# Tuning a nanobody against a winged helix-turn-helix regulator

The starting design is a 116-residue nanobody, modelled with its three CDR loops and part of its framework against an acid-rich face of a winged helix-turn-helix transcriptional regulator from a Clostridiaceae bacterium. All structures here are computed, so read every effect on binding as a prediction, not a measurement.

Target: MENTKDKYDIEIYADVLKVLGNKTRLSIVKILDRSESCVCYFTELFEMSQSAISQHMQRLKDIELIKEDPRKQWVFYTLDKDSIYYPFVKSIIDQVPDDIFDVDEIASFMEERCC

Starting nanobody: QVQLQESGGGLVQAGGSLRLSCVASGRTDGIHRTVWFRQAPGKERKFVAAISSRHTYYAESVKGRFTISRDNAKNTVHLQMNSLKPEDTAVYYCHSLDKETWRNYWGKGTQVTVSS

Residues are numbered sequentially along each chain, without an antibody numbering scheme. In CDR1, R33 forms a salt bridge with target E105. CDR2 hydrogen-bonds to target E44, E47 and E105 and leans on target F109. In CDR3, W102 rests against target K23, T24, S27 and F46, while N104 meets target D99. From the framework, F37 and F47 cover target D102, D104, E105 and S108. Each candidate makes one change to the best design so far.

1. Q: What does A59Q do in CDR2, where the alanine only grazes target S108?

A: By the model, this candidate is about as likely to bind as the starting design. Glutamine grazes S108 too, so its extra length seems to find nothing useful. The alanine stays.

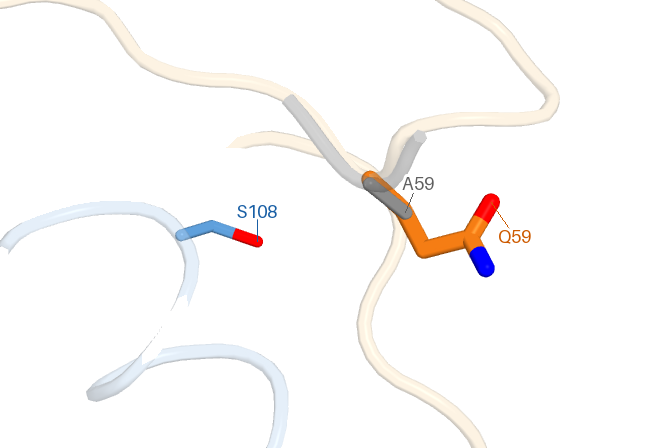
A59Q beside target S108, with the old side chain in gray, the new one in orange and target residues in blue. Each close-up shows one of several predicted models, with close polar atoms joined by dashes; the description keeps to bonds found in a majority of the models.

2. Q: H55 in CDR2 hydrogen-bonds to target E44 and lies against it, F109 and R113. How does H55M fare?

A: The predicted chance of binding hardly moves. Methionine gives up E44 but lies along target F109, E112 and R113. In the framework, F47 gains contact with target D102, including a backbone hydrogen bond, while K63 loses its salt bridge to target E112. These trades may cancel, and the histidine is retained.

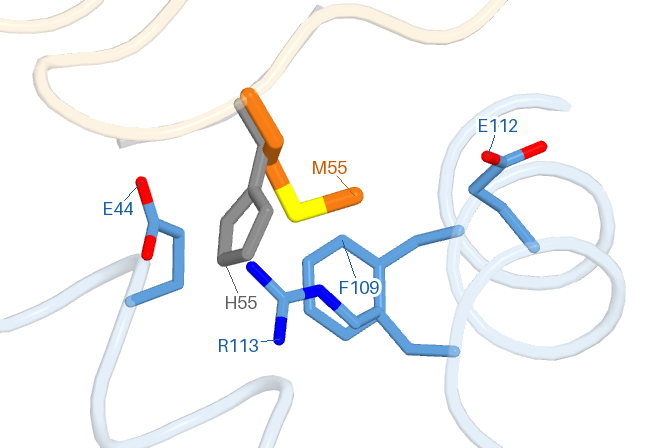
H55M with target E44, F109, E112 and R113.

3. Q: N104 in CDR3 sits against target D99. What follows from N104S?

A: The nanobody is more likely to bind, by the model, and this becomes the best design so far. Serine touches D99 only lightly, and W102 slips off target S27, so the contacts do not explain the gain. Perhaps a smaller polar side chain is easier to fit beside this target loop.

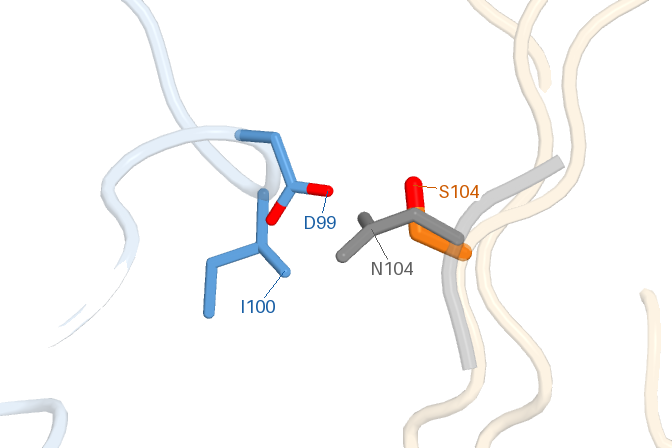
N104S next to target D99 and I100.

4. Q: S53 in CDR2 makes a hydrogen bond to target E47. What happens with S53R?

A: The model finds binding about as likely as with the best design so far. Despite its opposite charge, arginine merely brushes E47. Binder H32 picks up a hydrogen bond to E47 and S104 one to the backbone of target D99, while binder E100 loses its bond to target K23. Serine's own bond appears dispensable, but the change is not kept.

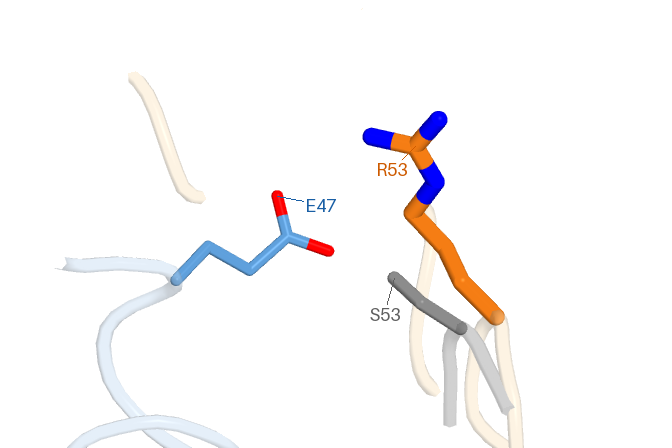
S53R near target E47.

5. Q: Next door, R54 has only a glancing contact with target E44 in the best design so far. What is the effect of R54N?

A: The computed prospects stay level. Asparagine holds no lasting contact, though binder K99 gains a salt bridge to target E47 and W102 returns to target S27. The arginine probably contributes little here, but it remains.

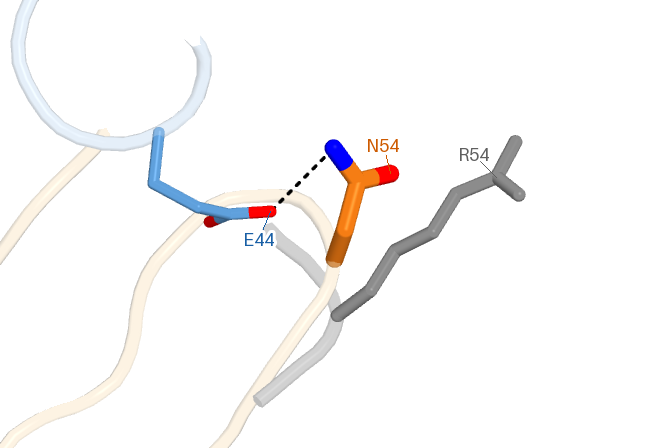
R54N with target E44.

6. Q: T56, also in CDR2, has no consistent partner on the target. Where does T56G lead?

A: To a candidate neither more nor less likely to bind, by the model. Glycine comes just within reach of target E112 and R113. Binder H32 bonds to the backbone of target L45 and K99 pairs with target E47, while H55 loses some contact with target E44. The threonine side chain seems to matter little, and the change is set aside.

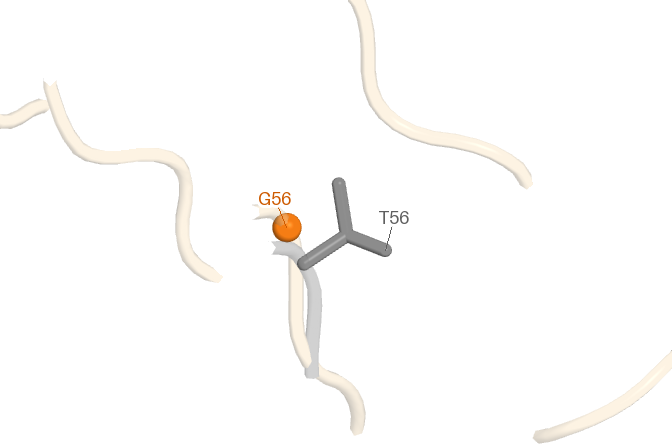
T56G, with no target residue near enough to be drawn.

7. Q: R33 in CDR1 rests on target L45 and forms a salt bridge with target E105. How does R33H compare?

A: It is far less likely to bind, by the model, and is dropped. No reliable placement on the target emerges, so there are no new contacts to read. Histidine is shorter and mostly uncharged at neutral pH, which would plausibly cost the salt bridge.

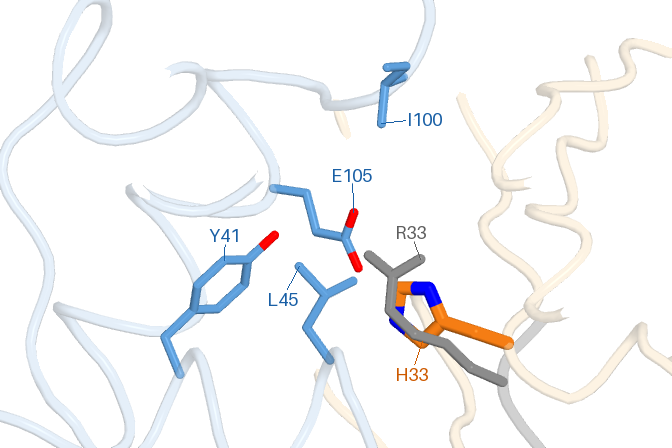
R33H among target Y41, L45, I100 and E105.

8. Q: Y57 in CDR2 hydrogen-bonds to target E105 and lies across it, S108 and F109. What comes of Y57R?

A: Binding becomes much less likely in the prediction, and the model cannot settle on an arrangement for the pair. A positive charge might seem to suit E105, but a flexible arginine probably cannot replace a flat ring holding a hydroxyl in position. Tyrosine stays.

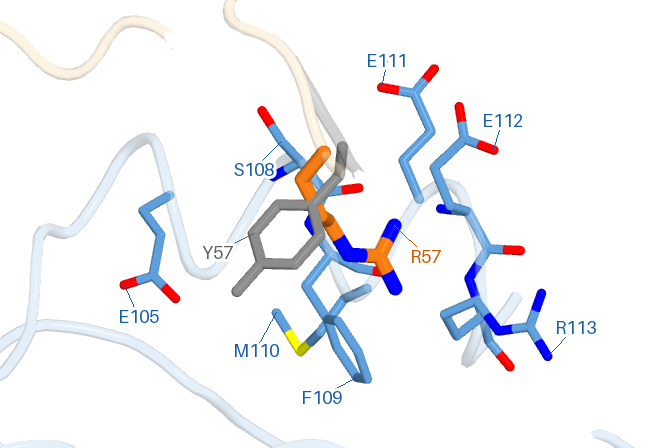
Y57R laid onto the earlier design's pose, with target E105, S108, F109 and their neighbors.

9. Q: Back at S53, the CDR2 hydrogen-bond partner of target E47, what does S53G do?

A: The modelled likelihood of binding falls sharply, so the change is discarded. Glycine makes no steady contact, and the losses spread: H55 no longer hydrogen-bonds to target E44, and Y57 lets go of target E105. New contacts from binder S52 to E44 and K99 to E47 do not compensate. Since arginine also lost serine's bond without harm, the likelier cause is that glycine's flexible backbone unsettles CDR2.

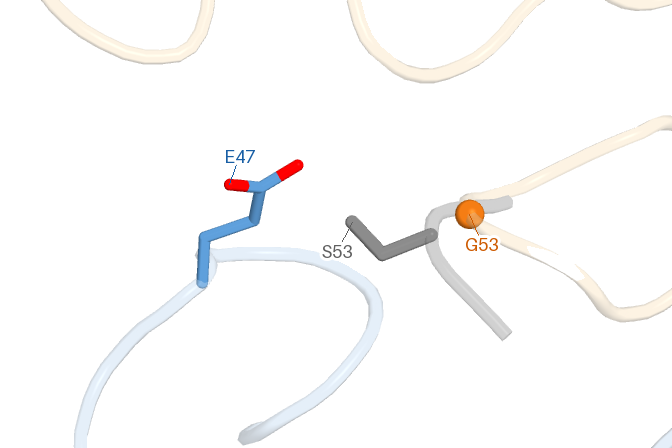
S53G beside target E47.

10. Q: How does R33V work out in CDR1, where the arginine touches target L45 and pairs with target E105?

A: This candidate is far less likely to bind, by the model, and is not carried forward. As with histidine, no trustworthy complex is predicted. Valine could suit a leucine neighbor, but it is short and uncharged. Both results suggest that the site needs arginine's reach, its charge, or both.

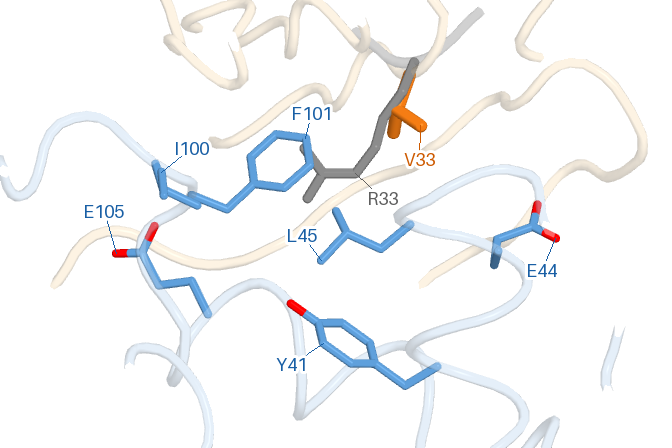
R33V with target L45, E105 and surrounding residues.

11. Q: What about S53T, again replacing the CDR2 serine that bonds to target E47?

A: The model rates binding about equally likely, and serine stays. Threonine keeps a hydroxyl yet only skims E47. Together with the arginine and glycine results, this suggests that having a side chain here matters more than making that hydrogen bond.

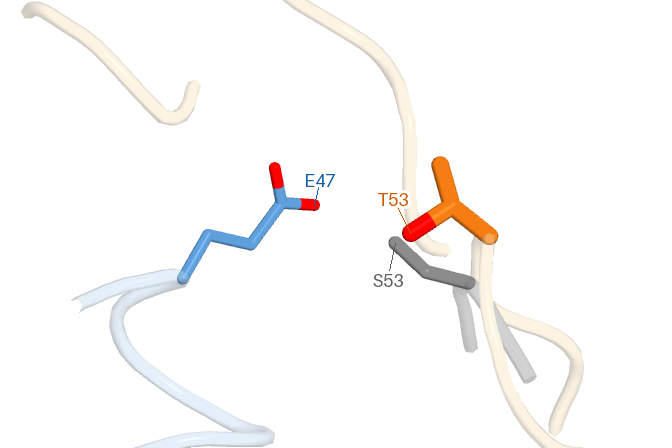
S53T near target E47.

12. Q: In the best design so far, H55 of CDR2 hydrogen-bonds to target E44 and R113 and nestles against both and F109. What does H55R bring?

A: It leaves the nanobody less likely to bind, by the model, and is rejected. Arginine keeps those neighbors and forms a salt bridge with E44, but it also puts a positive charge close to R113. Binder Y57 and Y58 lose their contacts with target S108, though Y57 gains one with E44 and K99 pairs with target E47. Because neutral methionine was tolerated, repulsion from R113 is a reasonable explanation.

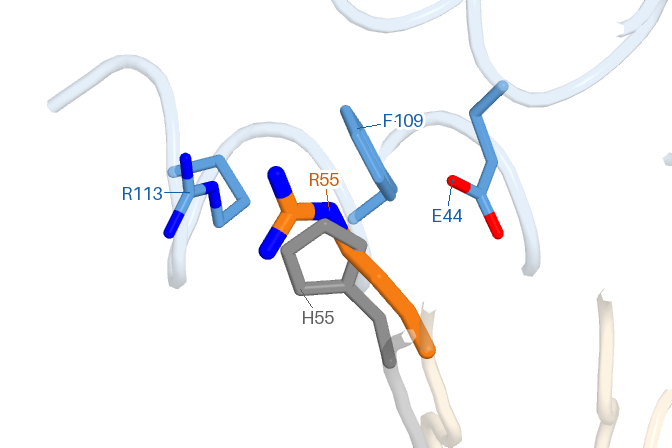
H55R with target E44, F109 and R113.

13. Q: T101 in CDR3 makes faint contact with target K23. What is the result of T101Q?

A: The predicted odds of binding are essentially unchanged. Glutamine finds no regular partner. Binder H32 and R33 gain hydrogen bonds to the backbones of target L45 and I100, respectively, while binder E100 loses its bond to K23. The position looks peripheral, and threonine is kept.

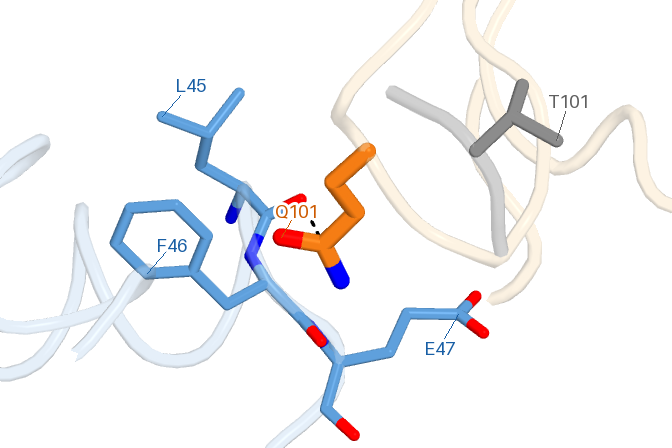
T101Q with the old binder laid onto the new pose, alongside target L45, F46 and E47.

14. Q: Binder E100 in CDR3 hydrogen-bonds to target K23 through its own backbone. How does E100L play out?

A: By the model, binding is just about as likely. Leucine has no persistent contact with the target, so neither the backbone bond nor the negative charge appears essential. The best design so far stands.

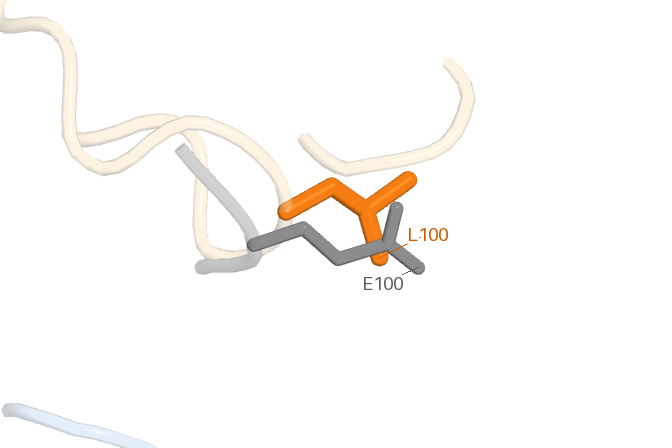
E100L, with no target residue close enough to appear.

15. Q: W102 in CDR3 now rests against target K23, T24 and F46. What happens with W102F?

A: The candidate is more likely to bind, by the model, and takes over as the best design so far, with N104S still in place. Phenylalanine keeps those contacts and also reaches target S27. Binder R54 and S104 gain hydrogen bonds to the backbones of target T43 and D99, respectively, while H55 loses some contact with target E44. The smaller ring may fit this patch better and let the other residues settle.

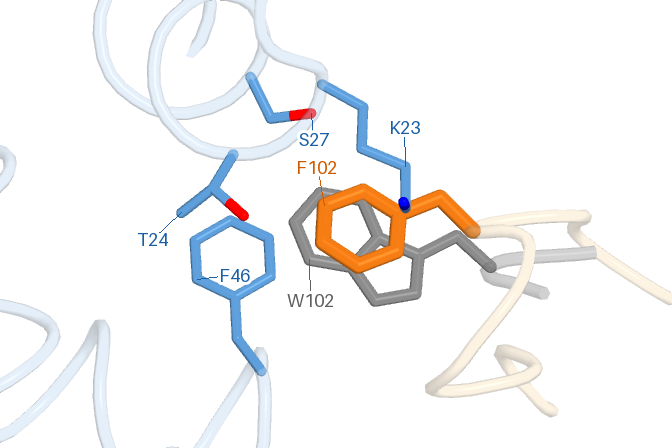
W102F against target K23, T24, S27 and F46.

16. Q: Y57 in CDR2 now lies against target E44, E105 and F109 and hydrogen-bonds to E105. What does Y57F do?

A: The model makes this candidate much less likely to bind, so tyrosine remains. Phenylalanine holds on to F109 alone, and binder H55 shifts from F109 toward E44. Only a hydroxyl has been removed, which suggests that its bond to E105 anchors the ring among the acidic residues. Given the arginine result, both ring and hydroxyl seem to be needed.

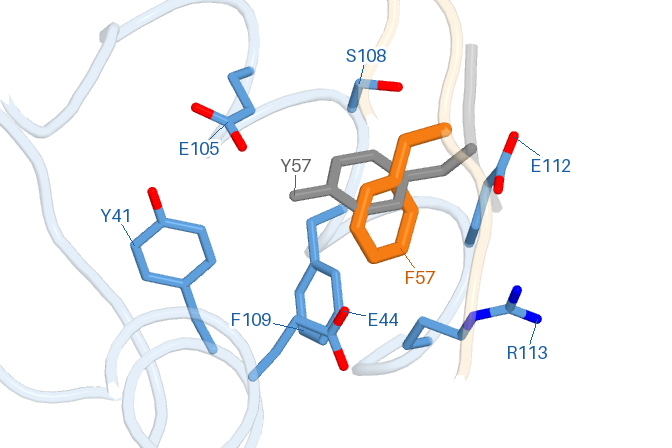
Y57F with target E44, E105, F109 and nearby residues.

The best design overall is W102F+N104S, which is far more likely to bind than the starting design, by the model. Its predicted interface carries moderate confidence.

Final nanobody: QVQLQESGGGLVQAGGSLRLSCVASGRTDGIHRTVWFRQAPGKERKFVAAISSRHTYYAESVKGRFTISRDNAKNTVHLQMNSLKPEDTAVYYCHSLDKETFRSYWGKGTQVTVSS

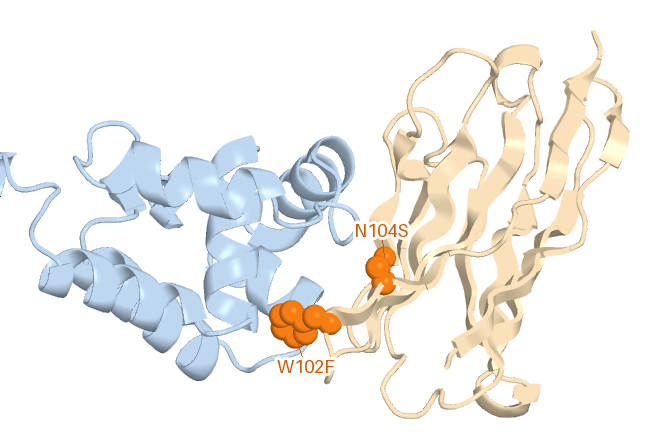
The final complex, with the target in pale blue, the binder in pale orange and the changed side chains, F102 and S104, as orange spheres.

What does this target want from a binder? Above all, the predictions favor keeping R33 and Y57 at its acidic center. In the final model, the long, positive R33 forms salt bridges with target E44 and E105, while Y57 offers a hydroxyl to E105 and a ring to target F109. In CDR3, they favor phenylalanine over tryptophan at binder position 102, facing target K23, T24, S27 and F46. They also favor a small, polar serine at binder position 104, which ends up hydrogen-bonded to target D99. Framework F37 and F47 add contact but were never varied.

The predictions argue against shortening or neutralizing R33, giving up the ring or hydroxyl of Y57, and placing glycine at binder position 53. Binder position 55 accepts histidine or methionine, but arginine is disfavored so near target R113. The changes tried at binder positions 54, 56, 59, 100 and 101 make little predicted difference. Although this face of the target is acidic, none of the added arginines improves the modelled chance of binding, so fit and local neighbors appear to count for more than extra positive charge.